# Mutating an antibody Fv against a Clavibacter DUF1905 protein

The target is a DUF1905 domain-containing protein from Clavibacter, possibly just one domain of it: MDDDLPLDFTAPLEVWEARREFMTSVTVPVELGGMLQELGEAGRRGFGSVPVRVRVGLTTWRTSVFPKGDGTWMLPVKRAVRDAQALEVGGPVHVHLEPLG

The starting Fv, numbered sequentially along its heavy (H:) and light (L:) chains, is: VH: EVQLQESGPSLVKPSQTLSLTCSVTGDSITNNLLSWIRKFPGNKLEYMGYIKKDGGIYYHPSLKSRISITRDTSKNQYYLQLNSVTTEDTATYYCARNGGEYWGQGTSVTVSS VL: DIVLTQSPATLSVTPGDSVSLSCRASQSVGLHLHWYQQKSHESPRLLIKYAFMRMSGIPSRFSGSGSGTDFTLSINSVETEDFGMYFCQQDESLPQTFGGGTKLEIK

The two are predicted to dock like this:
Amino acid sequence: MDDDLPLDFTAPLEVWEARREFMTSVTVPVELGGMLQELGEAGRRGFGSVPVRVRVGLTTWRTSVFPKGDGTWMLPVKRAVRDAQALEVGGPVHVHLEPLG
Amino acid sequence: EVQLQESGPSLVKPSQTLSLTCSVTGDSITNNLLSWIRKFPGNKLEYMGYIKKDGGIYYHPSLKSRISITRDTSKNQYYLQLNSVTTEDTATYYCARNGGEYWGQGTSVTVSS
Amino acid sequence: DIVLTQSPATLSVTPGDSVSLSCRASQSVGLHLHWYQQKSHESPRLLIKYAFMRMSGIPSRFSGSGSGTDFTLSINSVETEDFGMYFCQQDESLPQTFGGGTKLEIK
Repeated sequence: MDDDLPLDFTAPLEVWEARREFMTSVTVPVELGGMLQELGEAGRRGFGSVPVRVRVGLTTWRTSVFPKGDGTWMLPVKRAVRDAQALEVGGPVHVHLEPLG
Repeated sequence: EVQLQESGPSLVKPSQTLSLTCSVTGDSITNNLLSWIRKFPGNKLEYMGYIKKDGGIYYHPSLKSRISITRDTSKNQYYLQLNSVTTEDTATYYCARNGGEYWGQGTSVTVSS
Repeated sequence: DIVLTQSPATLSVTPGDSVSLSCRASQSVGLHLHWYQQKSHESPRLLIKYAFMRMSGIPSRFSGSGSGTDFTLSINSVETEDFGMYFCQQDESLPQTFGGGTKLEIK
């Protein structure tokens, strides 16, 4: 029974698209995906994204997590967060994730 | 494998009610958001509304006075009812799951005297 | 309502060409922008969800980019099976809306 919020995990920072203004993200691991799936299915958006509050180090922001289709989820990490927390592509990102319903 | 199939009349007279059925196989309709989408002549798509997993309903504001979306979980079917149709409701009607992850084959409906 | 404007309306190309299809939203939709292909006499087929996430079974020559208001669907080296209509759709705000489409046709 792991339906309590919030969620914590560590994942590497990844680049989305190599040929353009690169956004970065982390993959929320499959172990946390079941609860996110349930929340997304209860939501109003047809593809099941889940609104979240995210904390990385001293930076907190709101965004959504997006299902990737394989049981894992994508969490966008904006440049401002990347700069504020000195995150490096390929390096670990320690994430505190709070679903907002 | 999930499959959706629309059924219903292909011709409806103005002022009548259009009733369509979406039959779903391969998964329970209670597991997903279920929607109706239509495509007008000229390739314009309109999202008509949905019924959520928990039974919550949304209707496009322009249709709200005359649309109904319901479901029957025992038959694994959900339904569109559109009252007081006019020739402007002539379209291909699709049922879709999760906003467009799975689509039915579409059913062409003509509203004509 | 959020208006999605797709351009060009028609794109005539030879197989092997690479193309970009544009979808512009009248206000930000974040990443809540999805791309569909619809060939003649077929139902729409979801290609890309959330601006960039290619669906299982969709060839790697399809890719999506953008966020906010400006989105692009790219097809690297168009194949004969790719001709048809392409639509974008947003589900950030209700009512959910579709773009007017881009017809990809053989030159």

All structures and mutation effects here come from computational prediction, not measurement.

## Round 1

L:His34 goes to Leu and L:Asp91 to Ser. The histidine rests against the target's Phe47, while the aspartate grazes Arg45, Gly46 and Phe47. The result is a large predicted loss, and the starting design remains the current lead. The complex is too uncertain to read contacts from, and either mutation could be responsible.

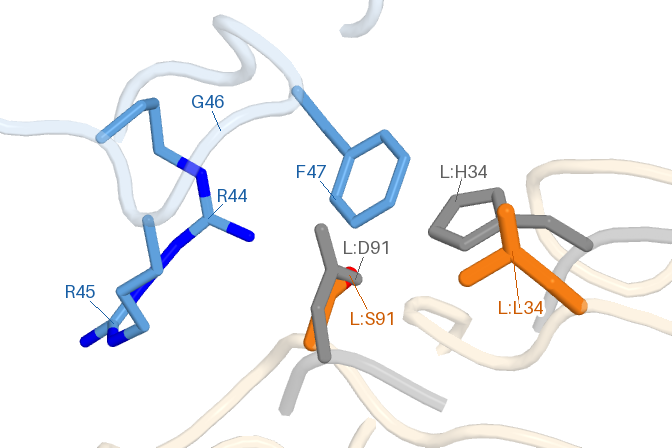
L:Asp91 to Ser and L:His34 to Leu near target residues Arg44 to Phe47, with old side chains gray, new ones orange and the target blue. Dashes in these pictures mark polar contacts in a single prediction; a bond that most other predictions lack is treated as absent in the text.

## Round 2

L:Lys49 becomes Leu and L:Tyr50 becomes Gln. The framework lysine hydrogen-bonds to the target's Pro67 backbone. The tyrosine, in CDR-L2, contacts Phe47, Ser49, Phe66 and Pro67 and bonds to the backbone from Phe47 to Ser49. A large predicted loss rules the pair out. No reliable binding mode emerges, plausibly because glutamine cannot replace a ring on this hydrophobic patch, though the lysine may also matter.

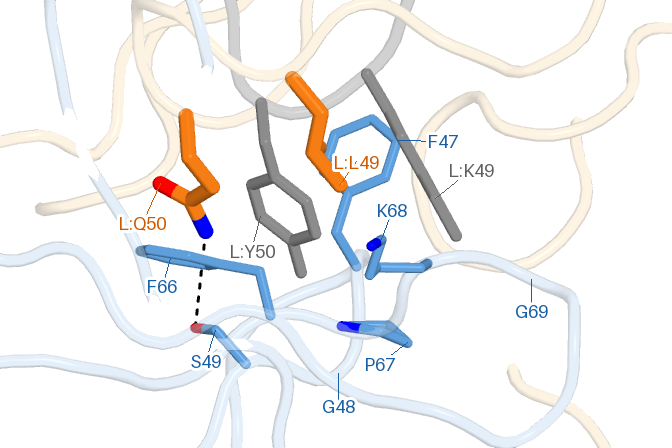
L:Tyr50 to Gln and L:Lys49 to Leu, with target Phe47, Ser49, Phe66 and Pro67.

## Round 3

H:Gly100, which skims the target's Phe47, changes to Phe, and L:Glu92, salt-bridged to Arg45, changes to Ala. The prediction is essentially unchanged, so the current lead stays. Neither new residue holds a steady contact, and L:His32 loses its hold on Arg45 and Ser49. L:Leu94 and L:Gln96 engage Arg45 instead, perhaps compensating.

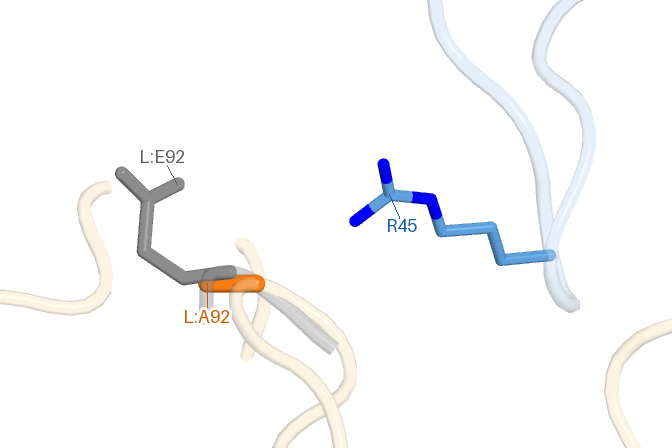
L:Glu92 to Ala beside target Arg45.

## Round 4

H:Gly100, at the edge of the target's Phe47 in CDR-H3, now goes to Lys alone. This brings a large predicted loss and is discarded. The Fv has no dependable placement. Since bulky Phe was tolerated in round 3, the likelier problem is positive charge near a loop carrying Arg44 and Arg45.

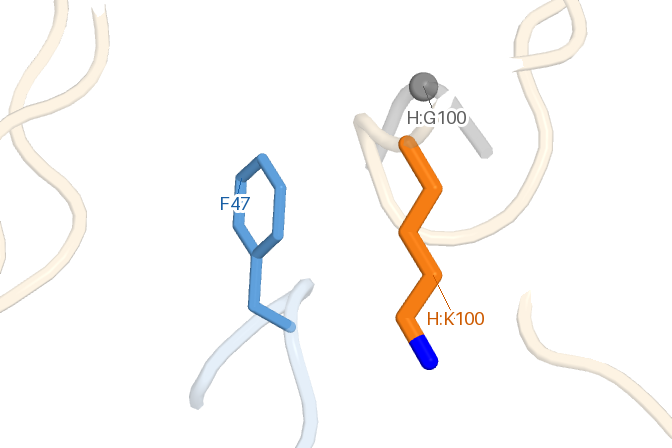
H:Gly100 to Lys beside target Phe47.

## Round 5

L:His32 in CDR-L1 becomes Asn. The histidine hydrogen-bonds to the target's Arg45 and Ser49 and lies against Arg45 and Phe66. A large predicted gain makes this the current lead. Asparagine keeps the Ser49 bond and still touches Arg45, while L:Tyr50 lets go of Ser49. A smaller polar group may fit more comfortably, but the contacts alone do not explain the gain.

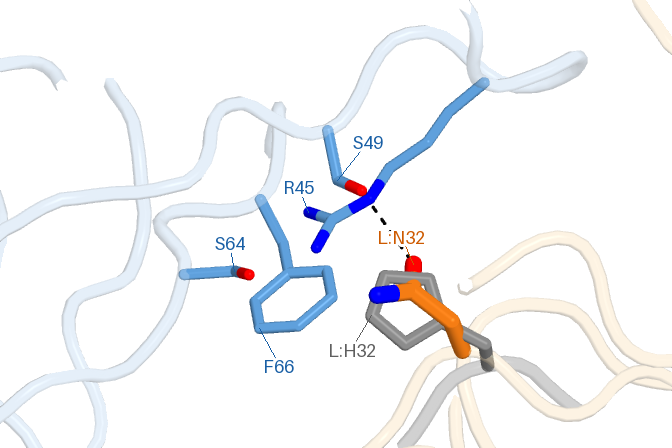
L:His32 to Asn among target Arg45, Ser49, Ser64 and Phe66.

## Round 6

H:Leu33 in CDR-H1, now only brushing the target's Arg45, changes to Trp. The outcome is a predicted loss, so leucine stays. Tryptophan reaches Arg44 and Gly46, but the hydrogen bonds from H:Gly99 and L:Asp91 to the Gly46 backbone disappear. The big ring may nudge the loop away from its polar partners.

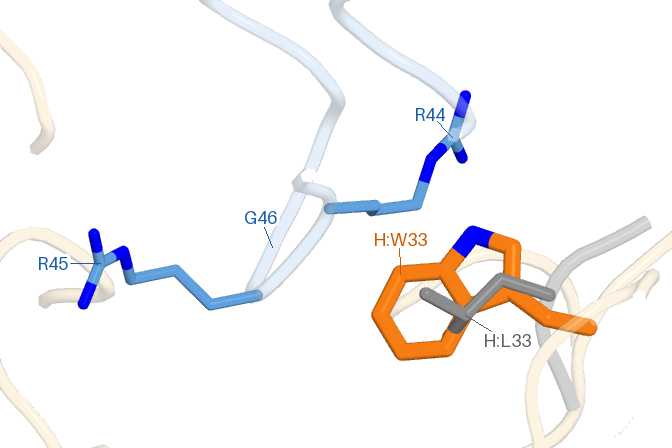
H:Leu33 to Trp near target Arg44, Arg45 and Gly46.

## Round 7

H:Asn98, in faint contact with the target's Gly46 and Phe47, goes to Val. It is set aside after a predicted loss. Valine sits against Gly46, but backbone bonds vanish between H:Gly99 and Gly46 and between H:Lys52 and Ala42. A branched, nonpolar side chain may alter how CDR-H3 meets the loop.

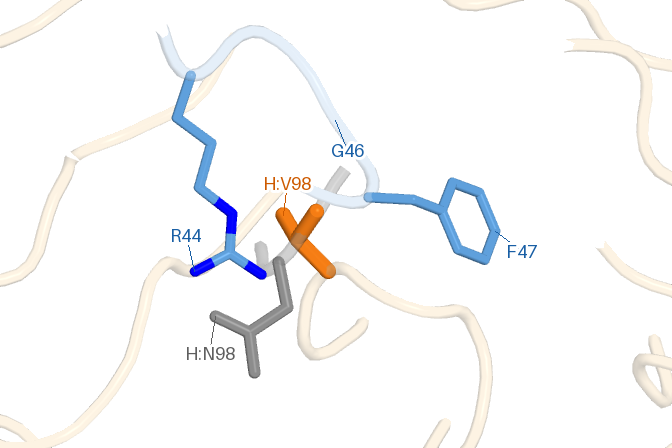
H:Asn98 to Val near target Arg44, Gly46 and Phe47.

## Round 8

H:Tyr50 becomes Ser and L:Asp91 becomes Tyr. The heavy-chain tyrosine grazes the target's Gly43 and Arg44, and the aspartate now hydrogen-bonds to the Gly46 and Phe47 backbone. The pair gives a large predicted loss and is dropped. No trustworthy complex forms. Removing a carboxylate that grips the backbone is a plausible cause, though it is not isolated.

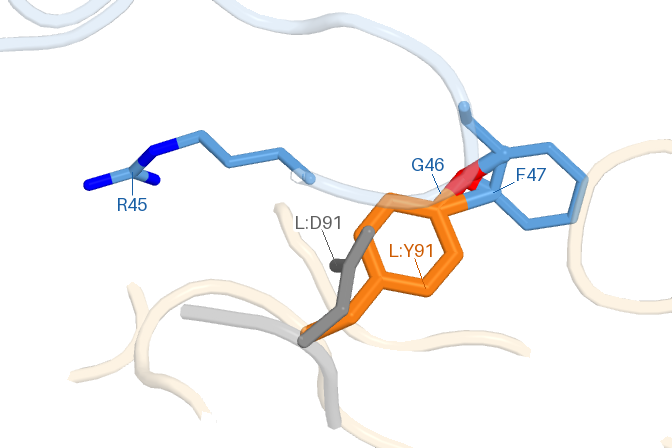
L:Asp91 to Tyr beside target Arg45, Gly46 and Phe47.

## Round 9

L:Asp91, bonded to the target's Gly46 and Phe47 backbone, changes to Glu alone. A predicted loss follows, and aspartate is kept. Glutamate touches both residues but bonds only to Phe47, and H:Lys53 loses its salt bridge to Glu41. With the charge unchanged, this suggests that side-chain length matters here.

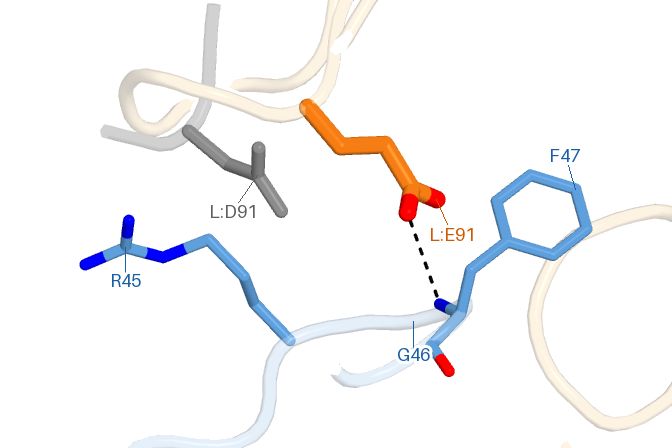
L:Asp91 to Glu beside target Arg45, Gly46 and Phe47.

## Round 10

H:Ile57, which has no lasting target contact, goes to Thr, and L:Phe52, lying against Trp16 and Met74, goes to Leu. Neither gain nor loss is predicted, and the current lead stands. Threonine also stays clear of the target. Leucine keeps Trp16 and trades Met74 for Glu17 and Met23, so this spot seems to accept either hydrophobic shape.

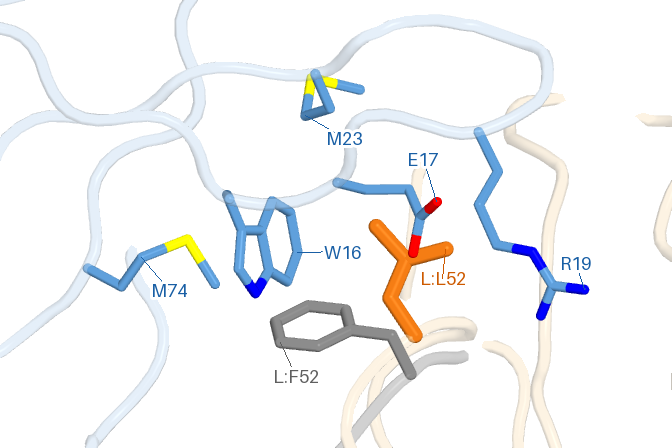
L:Phe52 to Leu with target Trp16, Glu17, Met23 and Met74.

## Round 11

L:Tyr50 becomes Trp and L:Glu92 becomes Tyr. The original tyrosine covers the target's Phe47, Phe66 and Pro67 and bonds to the Phe47 backbone, while the glutamate pairs with Arg45. The prediction stays about level, and neither is adopted. Tryptophan covers the same patch without the bond, and L:Tyr92 meets Arg45 through its backbone. The H:Gly99 bond to Gly46 also goes, so its absence alone probably does not explain earlier losses.

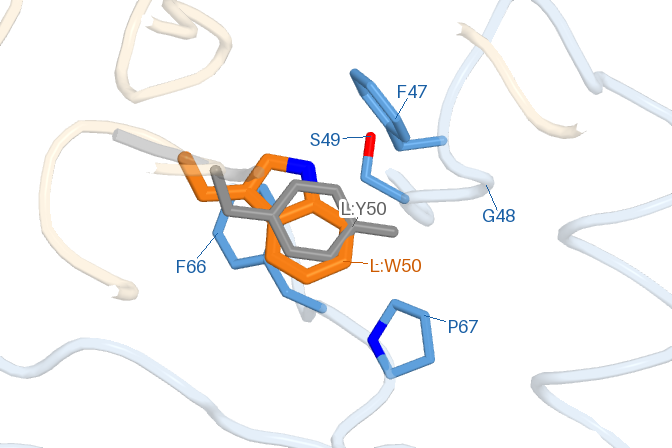
L:Tyr50 to Trp with target Phe47, Ser49, Phe66 and Pro67.

## Round 12

H:Glu101, resting on the target's Phe47, changes to Asp, and L:Tyr50, on the Phe47, Phe66 and Pro67 patch, changes to Phe. Together they yield a predicted gain and become the current lead. Aspartate draws back from Phe47. Phenylalanine gives up the backbone bond but adds contact with Ser49, and the L:Glu92 backbone bonds to Arg45. The ring may settle better without a hydroxyl, though either mutation could contribute.

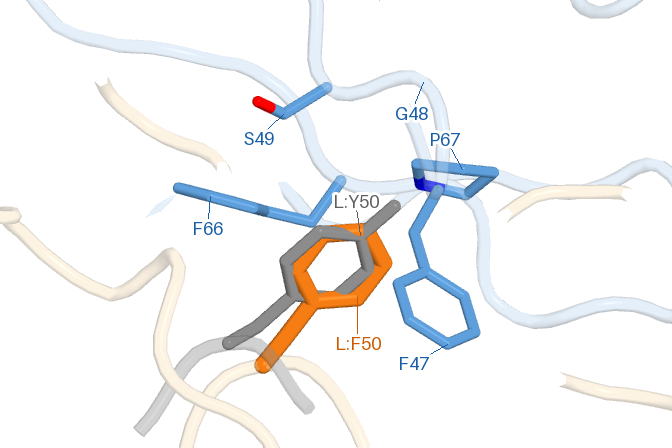
L:Tyr50 to Phe with target Phe47, Ser49, Phe66 and Pro67.

## Round 13

L:Asp91 and L:Leu94 in CDR-L3 both go to Phe. The aspartate hydrogen-bonds with the target's Arg45 and Phe47, and the leucine leans on Arg45. The predicted loss is large, so both are rejected. L:Phe91 makes only glancing contacts, L:Phe94 shifts to Arg44, and L:Leu46 leaves Phe47. As in rounds 8 and 9, losing the aspartate's bonds is a likely cause.

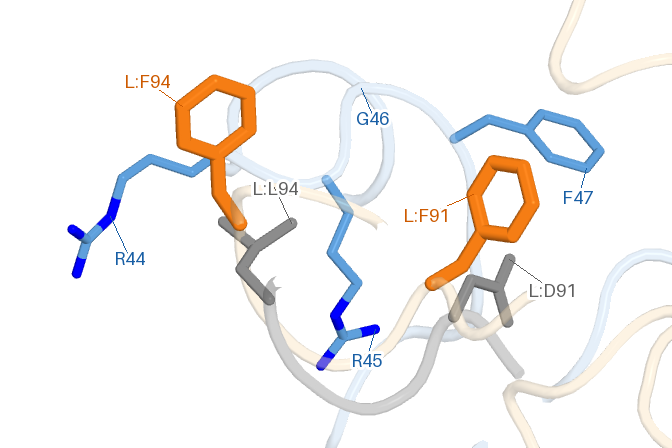
L:Asp91 to Phe and L:Leu94 to Phe along target Arg44 to Phe47.

## Round 14

L:Phe50 returns to Tyr and L:Phe52 becomes Leu. The first covers the target's Phe47, Ser49, Phe66 and Pro67, and the second Trp16 and Met74. A predicted loss leaves the current lead in place. Tyrosine regains its Phe47 backbone bond but leaves Ser49, and leucine swaps Met74 for Met23. Because leucine was tolerated in round 10, suspicion falls on the hydroxyl.

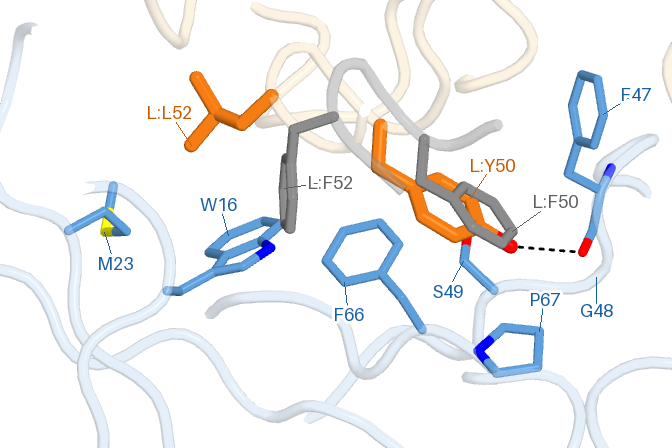
L:Phe50 to Tyr and L:Phe52 to Leu with target Trp16, Met23, Phe47, Phe66 and Pro67.

## Round 15

H:Leu33, now against the target's Arg44, goes to Trp, and L:Phe50, on the Phe47 and Phe66 patch, goes to Tyr. This too is a predicted loss and is not kept. Tryptophan spreads over Glu41 and Arg44 to Gly46, while tyrosine again leaves Ser49 and the L:Glu92 backbone bond to Arg45 breaks. Tryptophan was unfavorable alone in round 6, so this says little about tyrosine.

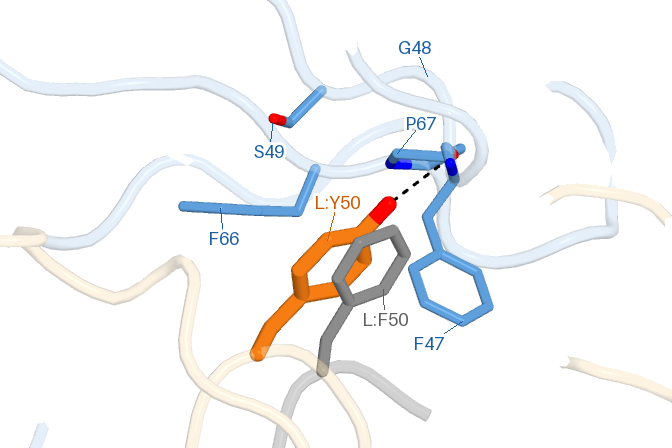
L:Phe50 to Tyr with target Phe47, Ser49, Phe66 and Pro67.

## Round 16

H:Asp54, just within reach of the target's Glu41, becomes Trp, and L:Leu94, against Arg45, becomes Ile. The prediction hardly moves, and the current lead is retained. Tryptophan finds no stable partner and isoleucine shifts to Arg44, apparently exchanging one similar contact for another.

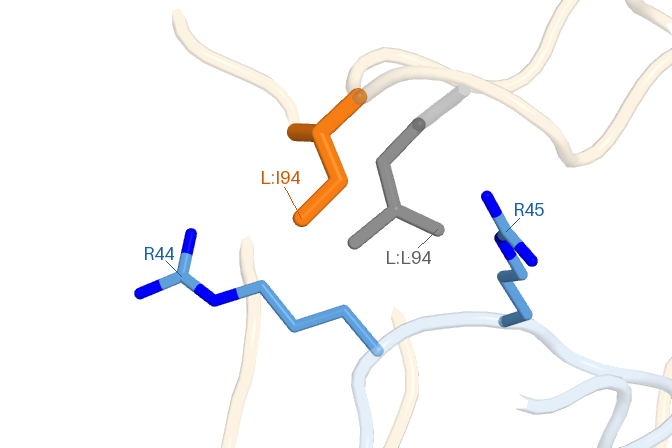
L:Leu94 to Ile near target Arg44 and Arg45.

## Round 17

L:Gly30, without a steady target contact, changes to Glu, and L:Ser93, which skims Arg45, changes to Asp. A predicted gain carries both into the current lead. Glutamate lies against Thr63 and hydrogen-bonds to the side chain and backbone of Ser64. Aspartate forms a salt bridge with Arg44. Both seem to recruit underused polar partners, and their contributions cannot be separated.

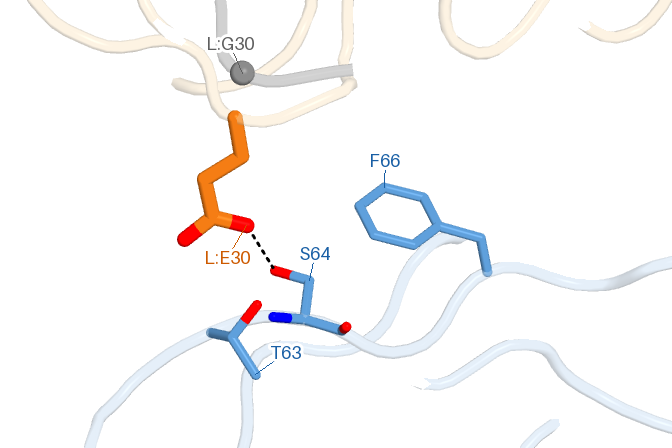
L:Gly30 to Glu with target Thr63, Ser64 and Phe66.

## Round 18

H:Gly99, lightly touching the target's Gly46 and Phe47, goes to Leu, and L:Leu94, now on Arg44, goes to Phe. The pair is discarded with a predicted loss. The new leucine presses against Gly46 and Phe47 and phenylalanine stays on Arg44, but the L:Asp93 salt bridge breaks. Added bulk may reposition the arginine.

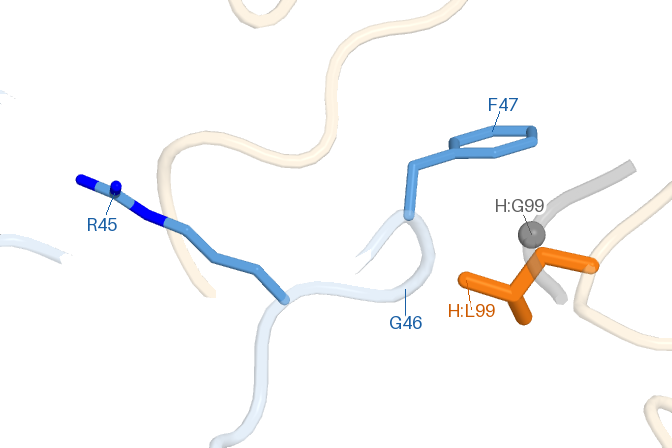
H:Gly99 to Leu near target Arg45, Gly46 and Phe47.

## What this target wants from a binder

The best design is the lead from round 17, a large predicted gain over the start with a confidently modelled interface. It carries L:Gly30 to Glu, L:His32 to Asn, L:Tyr50 to Phe, L:Ser93 to Asp and H:Glu101 to Asp: VH: EVQLQESGPSLVKPSQTLSLTCSVTGDSITNNLLSWIRKFPGNKLEYMGYIKKDGGIYYHPSLKSRISITRDTSKNQYYLQLNSVTTEDTATYYCARNGGDYWGQGTSVTVSS VL: DIVLTQSPATLSVTPGDSVSLSCRASQSVELNLHWYQQKSHESPRLLIKFAFMRMSGIPSRFSGSGSGTDFTLSINSVETEDFGMYFCQQDEDLPQTFGGGTKLEIK

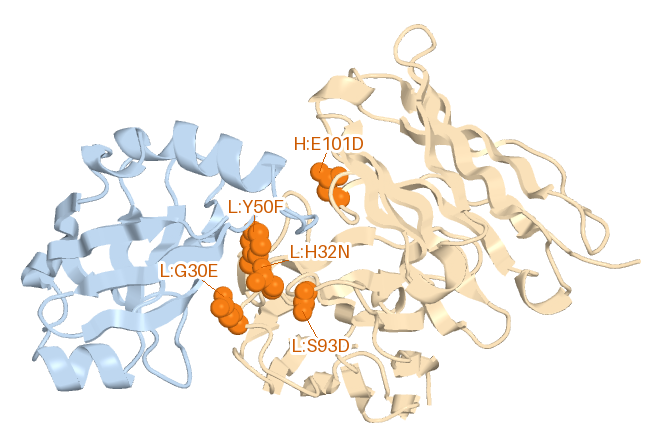
The final complex, with the target pale blue, the binder pale orange and mutated side chains as orange spheres.

The predictions favor an acidic CDR-L3 against the target's Arg44 to Phe47 loop. L:Asp91 needs its short carboxylate to bond the backbone, L:Asp93 pairs with Arg44, and the more replaceable L:Glu92 pairs with Arg45. Nearby, they favor a small polar L:Asn32 facing Ser49 and, with less certainty, L:Glu30 reaching Ser64.

The hydrophobic patch of Phe47, Phe66 and Pro67 suits an aromatic ring at L:50, probably Phe. L:His34, L:Leu46 and L:Lys49 surround Phe47, while hydrophobic L:Leu31 and L:Phe52 cover Trp16. On the heavy chain, H:Lys52 bonds to the backbone of Ala42 and Gly43, and H:Lys53 pairs with Glu41.

The predictions disfavor replacing L:Asp91, placing Lys at H:100, and putting Trp at H:33 or Val at H:98. Extra hydrophobic contact with the target's loop tends not to pay when it displaces polar bonds already there.